Design review of a minibinder against an XRE family transcriptional regulator

The binder covered a mostly helical surface of its target, an XRE family transcriptional regulator. One side of the site offered charged side chains and exposed backbone groups, and the other a helix lined with isoleucine, valine and methionine.

Target sequence: MSETMGSRIKEVRKSLKMKQNELADAVGVNYTMISLYESNKREPSRETVENIARVTNVSADYIMGLSKHKTFDKETSKKIIDDVEDIMKRINQLPADKREKIINMINDL

Starting binder sequence: MVEEIKRLIREIIKILEKIIKKTKSGEIRRFAITARAQLQNPLNNIPDTIPEEEAKKEIRKLKKLRRLLKELYKLV

The two are predicted to dock like this:
């Protein structure tokens, strides 16, 4: 029952009902990198571990095996509310900005 | 009260999934994927009982979040 960093990443991802490509997308890595991390064929950088922790709301210490306790941020709902309010504020403020945002979304594909 | 919290979170996750499918914005999709992931933690880890006052506060926040996400869905 020895745990590796890769197995902890996989357990956290599965507990959050995330697909590997969804985690990769949110963290900003190639979709195959999550598979390599989870199978222990590649070790994620410190920055990647911190990004996984941020996205999953689990401490980096837990992911690295330095702590057995996941942290739970009681302010999760408030942070999500703040983010969505900020998004909606930007959508509603500028017609020209809204038009450019749509163009940028097309260009990003 | 905990069951109401869980029910609200499940509803919010469904709305987030709809936003993920509908939006053409990378920023909004990334927000929604991240929010969905972060809300799984309380769904999985909330104690069976919590102080009544704490539960009421969380329910109010979740109802506000549900309302905001329904509005975002209309905009995407």
């Amino acid at each position: 029952m020895s745990e590796t960093m890769g197995s902890r990443i996989k357990e956290v991802r599965k507990s959050l009902k995330m697909k590997q490509n969804e985690l990769a997308d949110a963290v900003g890595v190639n979709y195959t990198m999550i598979s390599l991390y989870e199978s222990n064929k590649r070790e994620p950088s410190r920055e990647t571990v911190e990004n996984i922790a941020r996205v999953t709301n689990v401490s980096a210490d837990y992911i690295m095996g330095l702590s057995k306790h996941k942290t739970f941020d009681k302010e999760t709902s408030k942070k999500i509310i703040d983010d969505v309010e900020d998004i909606m504020k930007r959508i509603n403020q500028l017609p020209a900005d809204k038009r450019e945002k749509i163009i940028n979304m097309i260009n990003d594909l | 009260m905990v069951e109401e919290i869980k029910r609200l979170i499940r509803e919010i996750i469904k709305i987030l999934e709809k936003i993920i499918k509908k939006t053409k914005s990378g920023e909004i999709r990334r927000f929604a994927i991240t929010a969905r992931a972060q809300l799984q933690n309380p769904l999985n880890n909330i104690p069976d009982t919590i102080p009544e006052e704490e539960a009421k506060k969380e329910i109010r926040k979740l109802k506000k979040l549900r309302r905001l996400l329904k509005e975002l869905y209309k905009l995407v």

The binder's second helix lay across both sides, from target E22 and V55 to the hydrophobic strip of target I80, V84 and I87. Its third helix followed the target from K74 to M88. All structures were predicted, and every statement about binding rests on calculations from those models, with nothing measured. Each variant was made from the best design so far, called the parent, and compared with it.

E71Q, in the binder's third helix, left predicted affinity about the same. The glutamate had rested against target M88 without forming a salt bridge to the target, and glutamine only grazed that methionine. A hydrogen bond from binder N44 to the backbone of target S15 also disappeared. The charge seemed to matter little, and the edit was not kept.

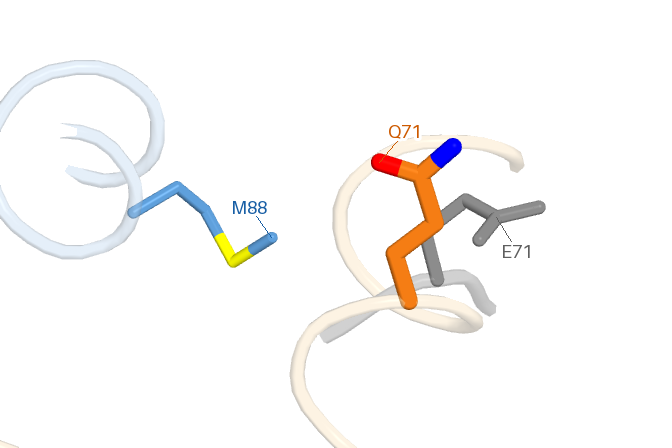
E71Q beside target M88, with the old side chain in gray, the new one in orange and the target residue in blue. Only one of the repeated predictions is pictured each time, with dashes for its possible hydrogen bonds; the discussion ignores those that don't recur across predictions.

E58Y lowered predicted affinity. Binder E58, on the third helix, had formed a hydrogen bond with target S77, and the variant could not be placed reliably on the target. A bulky aromatic ring may have been a poor substitute for a carboxylate accepting a bond from serine.

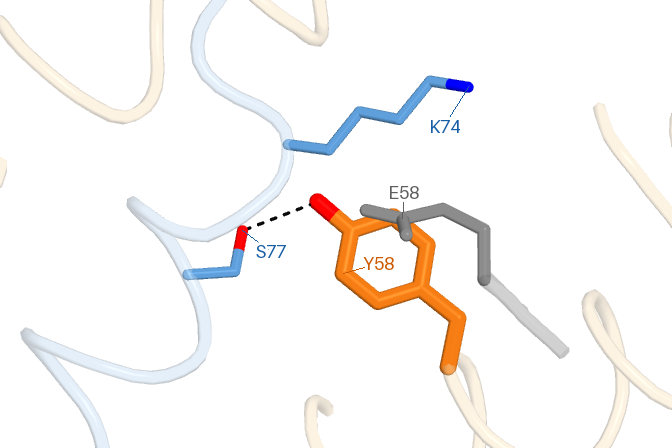
E58Y with target K74 and S77.

T34A+E58I also gave lower predicted affinity. In the parent, T34 on the second helix touched target V55, and E58 bonded to target S77. Alanine offers less packing surface and isoleucine has no side-chain hydrogen bonding group, so either edit could have hurt, but there was no dependable model of the complex.

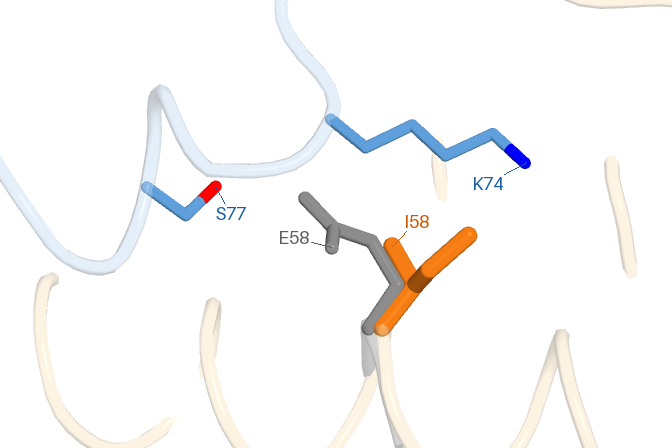
E58I near target K74 and S77, with the variant laid onto the parent's pose.

With Q38I, predicted affinity fell. Binder Q38 had reached from the second helix to hydrogen bond with the backbone of target R54 and lie against target N57. The variant's placement was uncertain, but losing the amide that made this bond was a plausible cause.

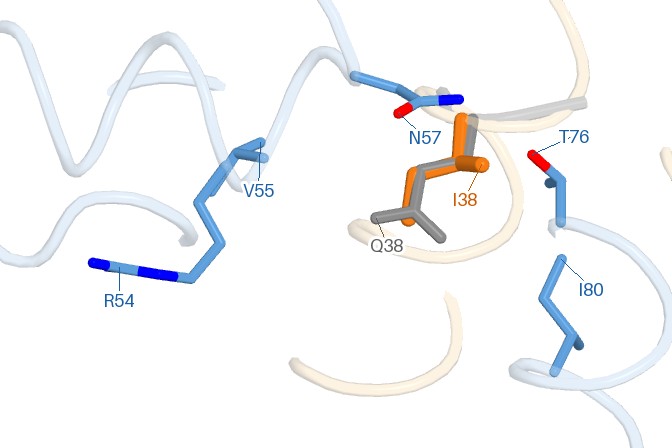
Q38I laid onto the parent's pose, among target R54, V55, N57, T76 and I80.

R36S came out lower in predicted affinity. The edit removed a salt bridge between the binder's second helix and target E22, which a short, neutral serine could not reproduce. No trustworthy pose showed what serine did instead.

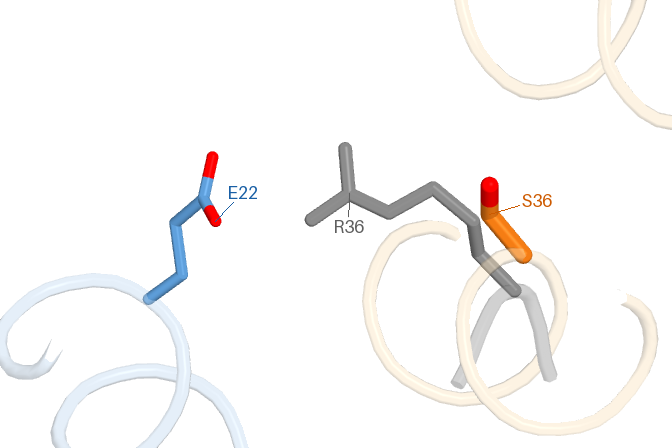
R36S opposite target E22.

R30E reduced predicted affinity as well. Binder R30, on the second helix, had leaned on target A26, and the variant had no well-defined binding position. The new negative charge may have been unwelcome near target E22 and D25, although the old contact alone did not establish that.

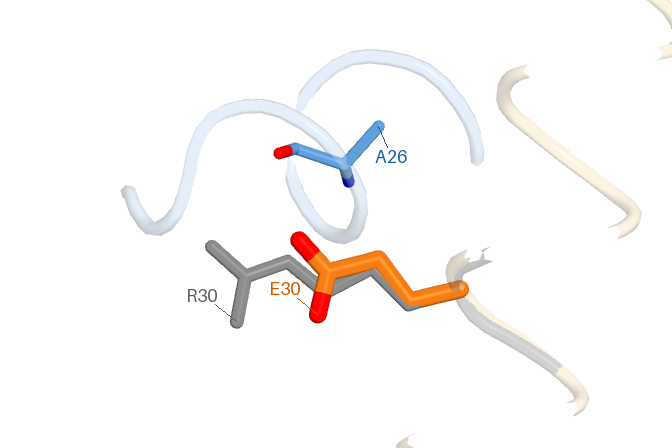
R30E near target A26, with the variant superimposed on the parent's pose.

For A35Q, predicted affinity was lower. Binder A35 had sat against target I80, where a longer, polar side chain probably fitted poorly, though the model was too uncertain to show it. The starting design was therefore still the parent.

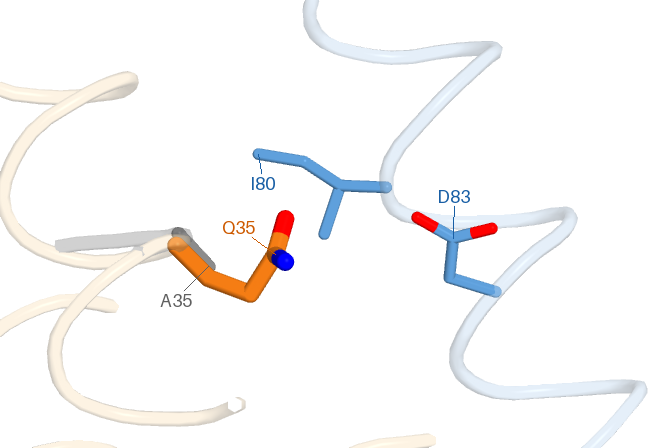
A35Q with target I80 and D83.

K61R raised predicted affinity. On the binder's third helix, lysine had touched target S77, whereas arginine formed a salt bridge with target E75 and lay against target K78 and I81. Both residues are positive, so the gain probably came from arginine's reach and broad guanidinium group. This variant became the parent.

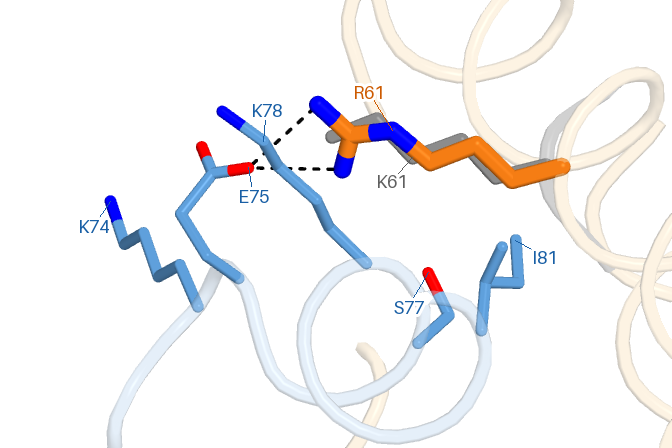
K61R among target K74, E75, S77, K78 and I81.

E27N+I33L, both on the second helix, took predicted affinity higher. Binder position 27 exchanged its salt bridge with target R90 for packing against target I106 and a hydrogen bond to that residue's backbone, while its own backbone bonded to target N107. Binder L33 kept isoleucine's contact with target E22 and added target D25. Neither edit was tested alone, and both were carried forward.

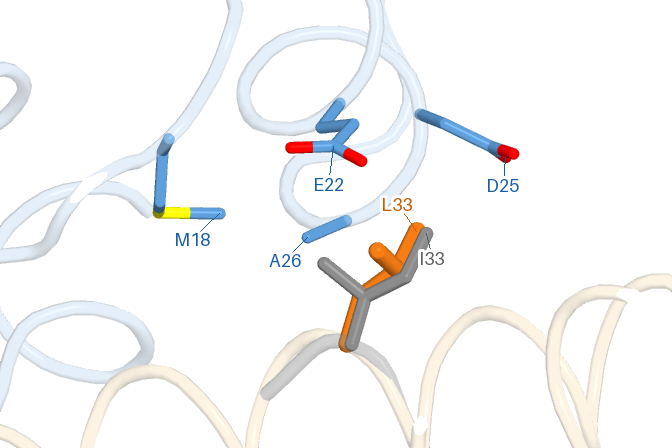
I33L with target M18, E22, D25 and A26.

N27E+I46M increased predicted affinity again. Restoring binder E27 recovered the salt bridge with target R90 in place of the contacts with target I106 and N107. Binder position 46, in a loop, had no consistent target contact before or after. The salt bridge was the more visible explanation, but an indirect effect of methionine could not be excluded. This variant became the parent, and its reversal of E27N cautioned against crediting every edit in a successful pair.

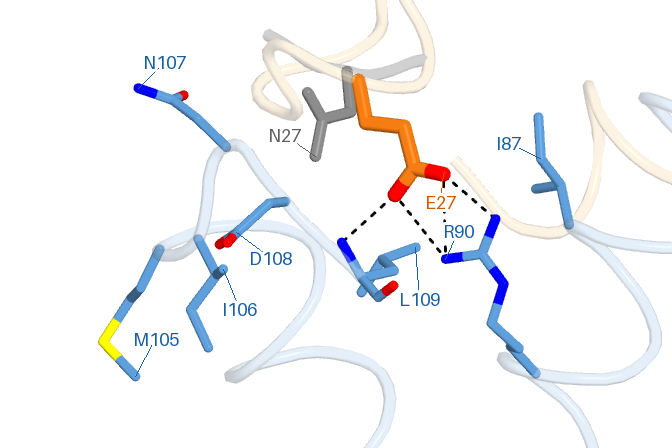
N27E with target I87, R90 and the stretch from M105 to L109.

R10K made no appreciable difference to predicted affinity. Neither side chain at this first-helix position engaged the target steadily. A backbone hydrogen bond from binder G26 to target N107 was lost without evident cost, and the parent was retained.

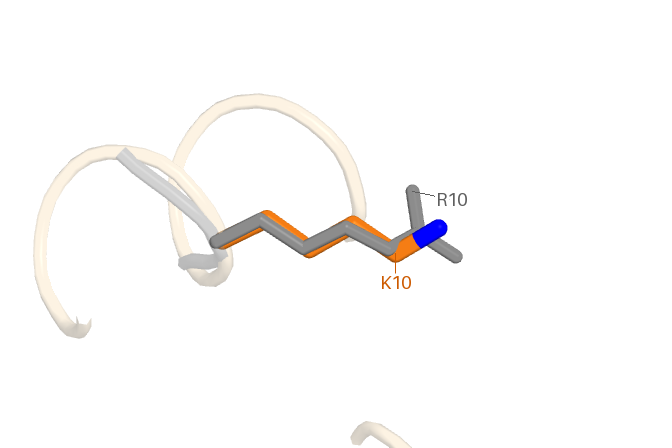
R10K, with no target residue close enough to be drawn.

L39F had lower predicted affinity than the parent. Leucine on the second helix had touched target I80, and phenylalanine touched target T76 and S77 as well. Meanwhile, binder R61 traded its salt bridge with target E75 for a hydrogen bond to target S77. The larger ring may have disturbed the local fit despite its wider contact, and it was dropped.

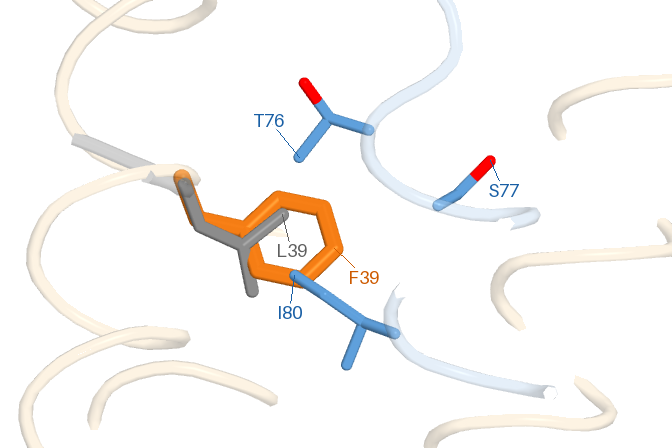
L39F beside target T76, S77 and I80.

Q38I+E58I sent predicted affinity far lower. The pair removed the side chains that hydrogen bonded to the backbone of target R54 and to target S77, and no reliable pose emerged. This agreed with the earlier losses at both binder positions, without showing how much each contributed here.

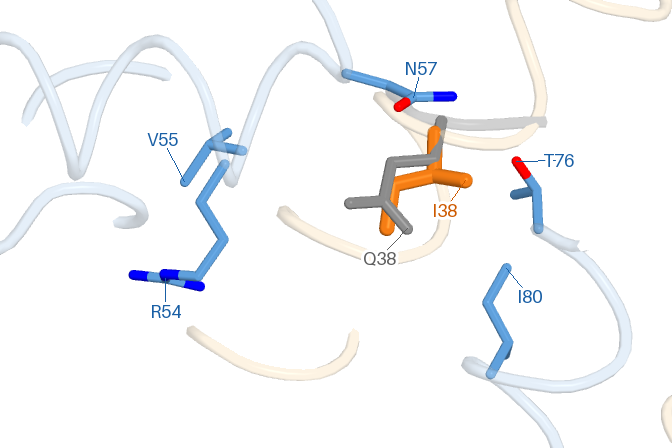
Q38I near target R54, V55 and N57, with the double variant laid onto the parent's pose.

After S25E+L69F, predicted affinity was essentially unchanged. Binder S25, in a loop, had skimmed target I103, I106 and N107, while glutamate made a backbone-to-backbone hydrogen bond with target N107 and touched target D108. On the third helix, binder F69 packed against target I80 and V84, where leucine had only brushed V84. However, binder G26, I28 and F31 lost contacts with target N107, I87 and I80, respectively. Gains and losses may have cancelled, and neither edit was kept.

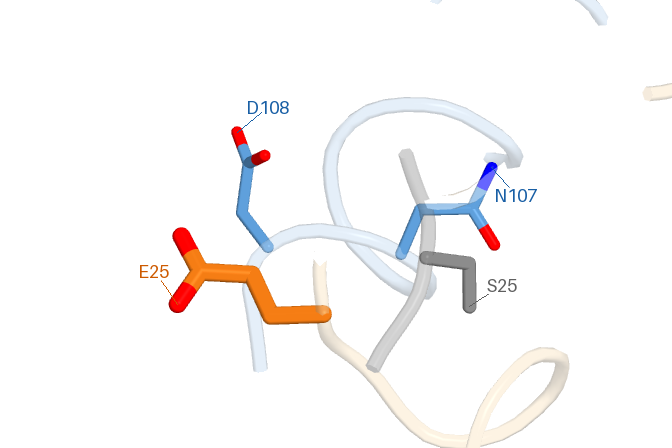
S25E with target N107 and D108, with the parent laid onto the variant's pose.

G26P+Q38I produced a large drop in predicted affinity. The parent's G26 backbone had bonded to target N107, and its Q38 to the backbone of target R54. The variant could not be positioned with confidence. Proline restricts the backbone and lacks an amide hydrogen, which might have compounded the loss of glutamine, but G26P was never tested alone.

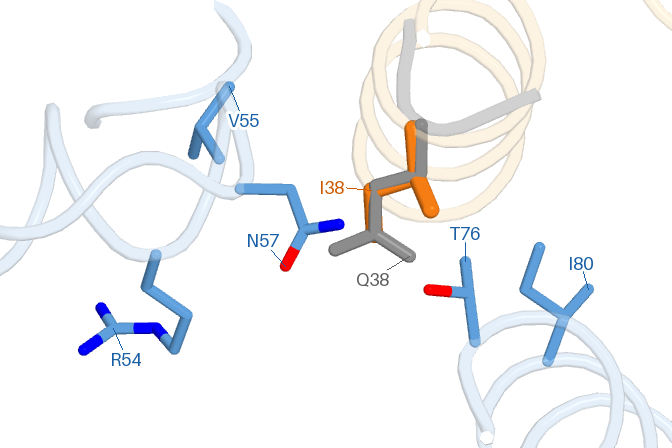
Q38I with target R54, V55, N57, T76 and I80.

R61L+L65P lowered predicted affinity. Binder R61 had paired with target E75 and lain along target S77, K78 and I81, whereas leucine only just reached S77 and I81. Proline at binder position 65 kept the contact with target I81 but lost I80, and may have distorted the third helix. Farther along, binder L68 lost target E85, and target V84 passed from binder L72 to L69. The parent stayed as it was.

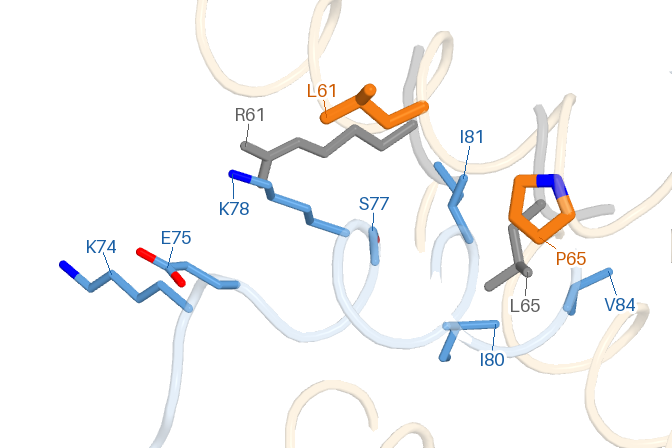
R61L+L65P with target E75, S77, K78, I80, I81 and V84.

P42K gave higher predicted affinity. Proline at this second-helix position had no lasting target contact in the parent, and lysine only brushed target S77. Nearby, binder N41 gained packing with target L16 and a hydrogen bond to the backbone of target N57, and binder N45 met target F72. Removing proline may have let this part of the helix settle more closely. The edit was carried forward, despite the loss of the bonds from binder G26 to target N107 and from binder R61 to target E75.

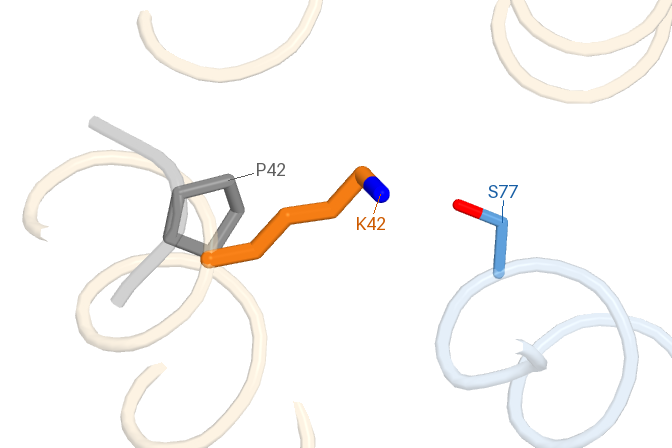
P42K near target S77.

With A35V+Q38F, predicted affinity was far lower. Binder V35 lost alanine's contact with target I80, and binder F38 lay against target N57 without the hydrogen bond to the backbone of target R54. The whole binder shifted, gaining contacts with target I91, L94 and M105, while binder F31, L33 and A37 parted from target I80, D25 and M18. Extra bulk in the middle of the interface may have displaced the helix, although the two edits could not be separated.

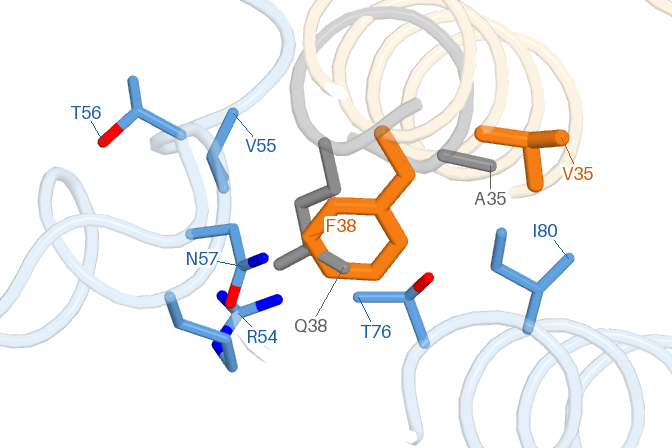
A35V+Q38F with target R54, V55, T56, N57, T76 and I80.

The best design overall was the variant that added P42K. It differed from the start by I33L+P42K+I46M+K61R, had a confidently modelled interface, and was far higher in predicted affinity than the starting binder.

Final binder sequence: MVEEIKRLIREIIKILEKIIKKTKSGEIRRFALTARAQLQNKLNNMPDTIPEEEAKKEIRRLKKLRRLLKELYKLV

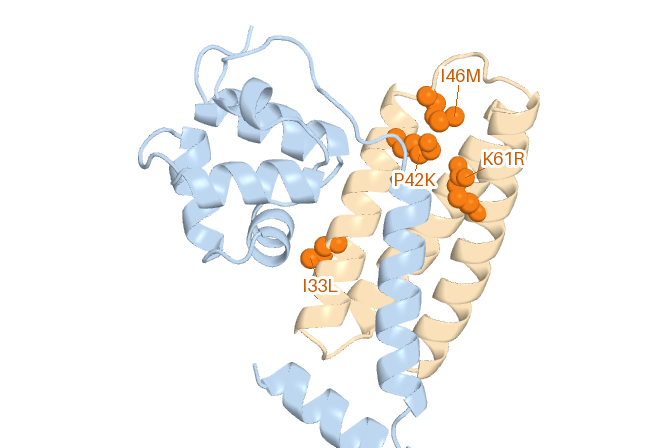
The final complex, with the target in pale blue, the binder in pale orange and the side chains that differ from the start as orange spheres.

Overall, the predictions favored a hydrophobic contact patch flanked by specific polar bonds. Binder I28, F31, A35, L39, L65, L68, L69, L72 and L75 covered the target's hydrophobic strip from I80 to M88, though several of these positions were never varied. The preferred polar partners were binder Q38 for the backbone of target R54, binder E58 for target S77 and binder R36 for target E22, with binder N41 and N44 holding further target backbone groups. Single edits favored arginine over lysine at binder position 61 and lysine over proline at 42, whereas support for binder E27, L33 and M46 came only from paired edits.

The predictions argued against hydrophobic replacements at binder positions 38 and 58, larger side chains at 35 and 39, serine at 36 and glutamate at 30. Proline at binder position 26 or 65 was also suspect, although each appeared only alongside another edit. Preserving the polar bonds and the close fit around target I80 was favored over simply adding contacts.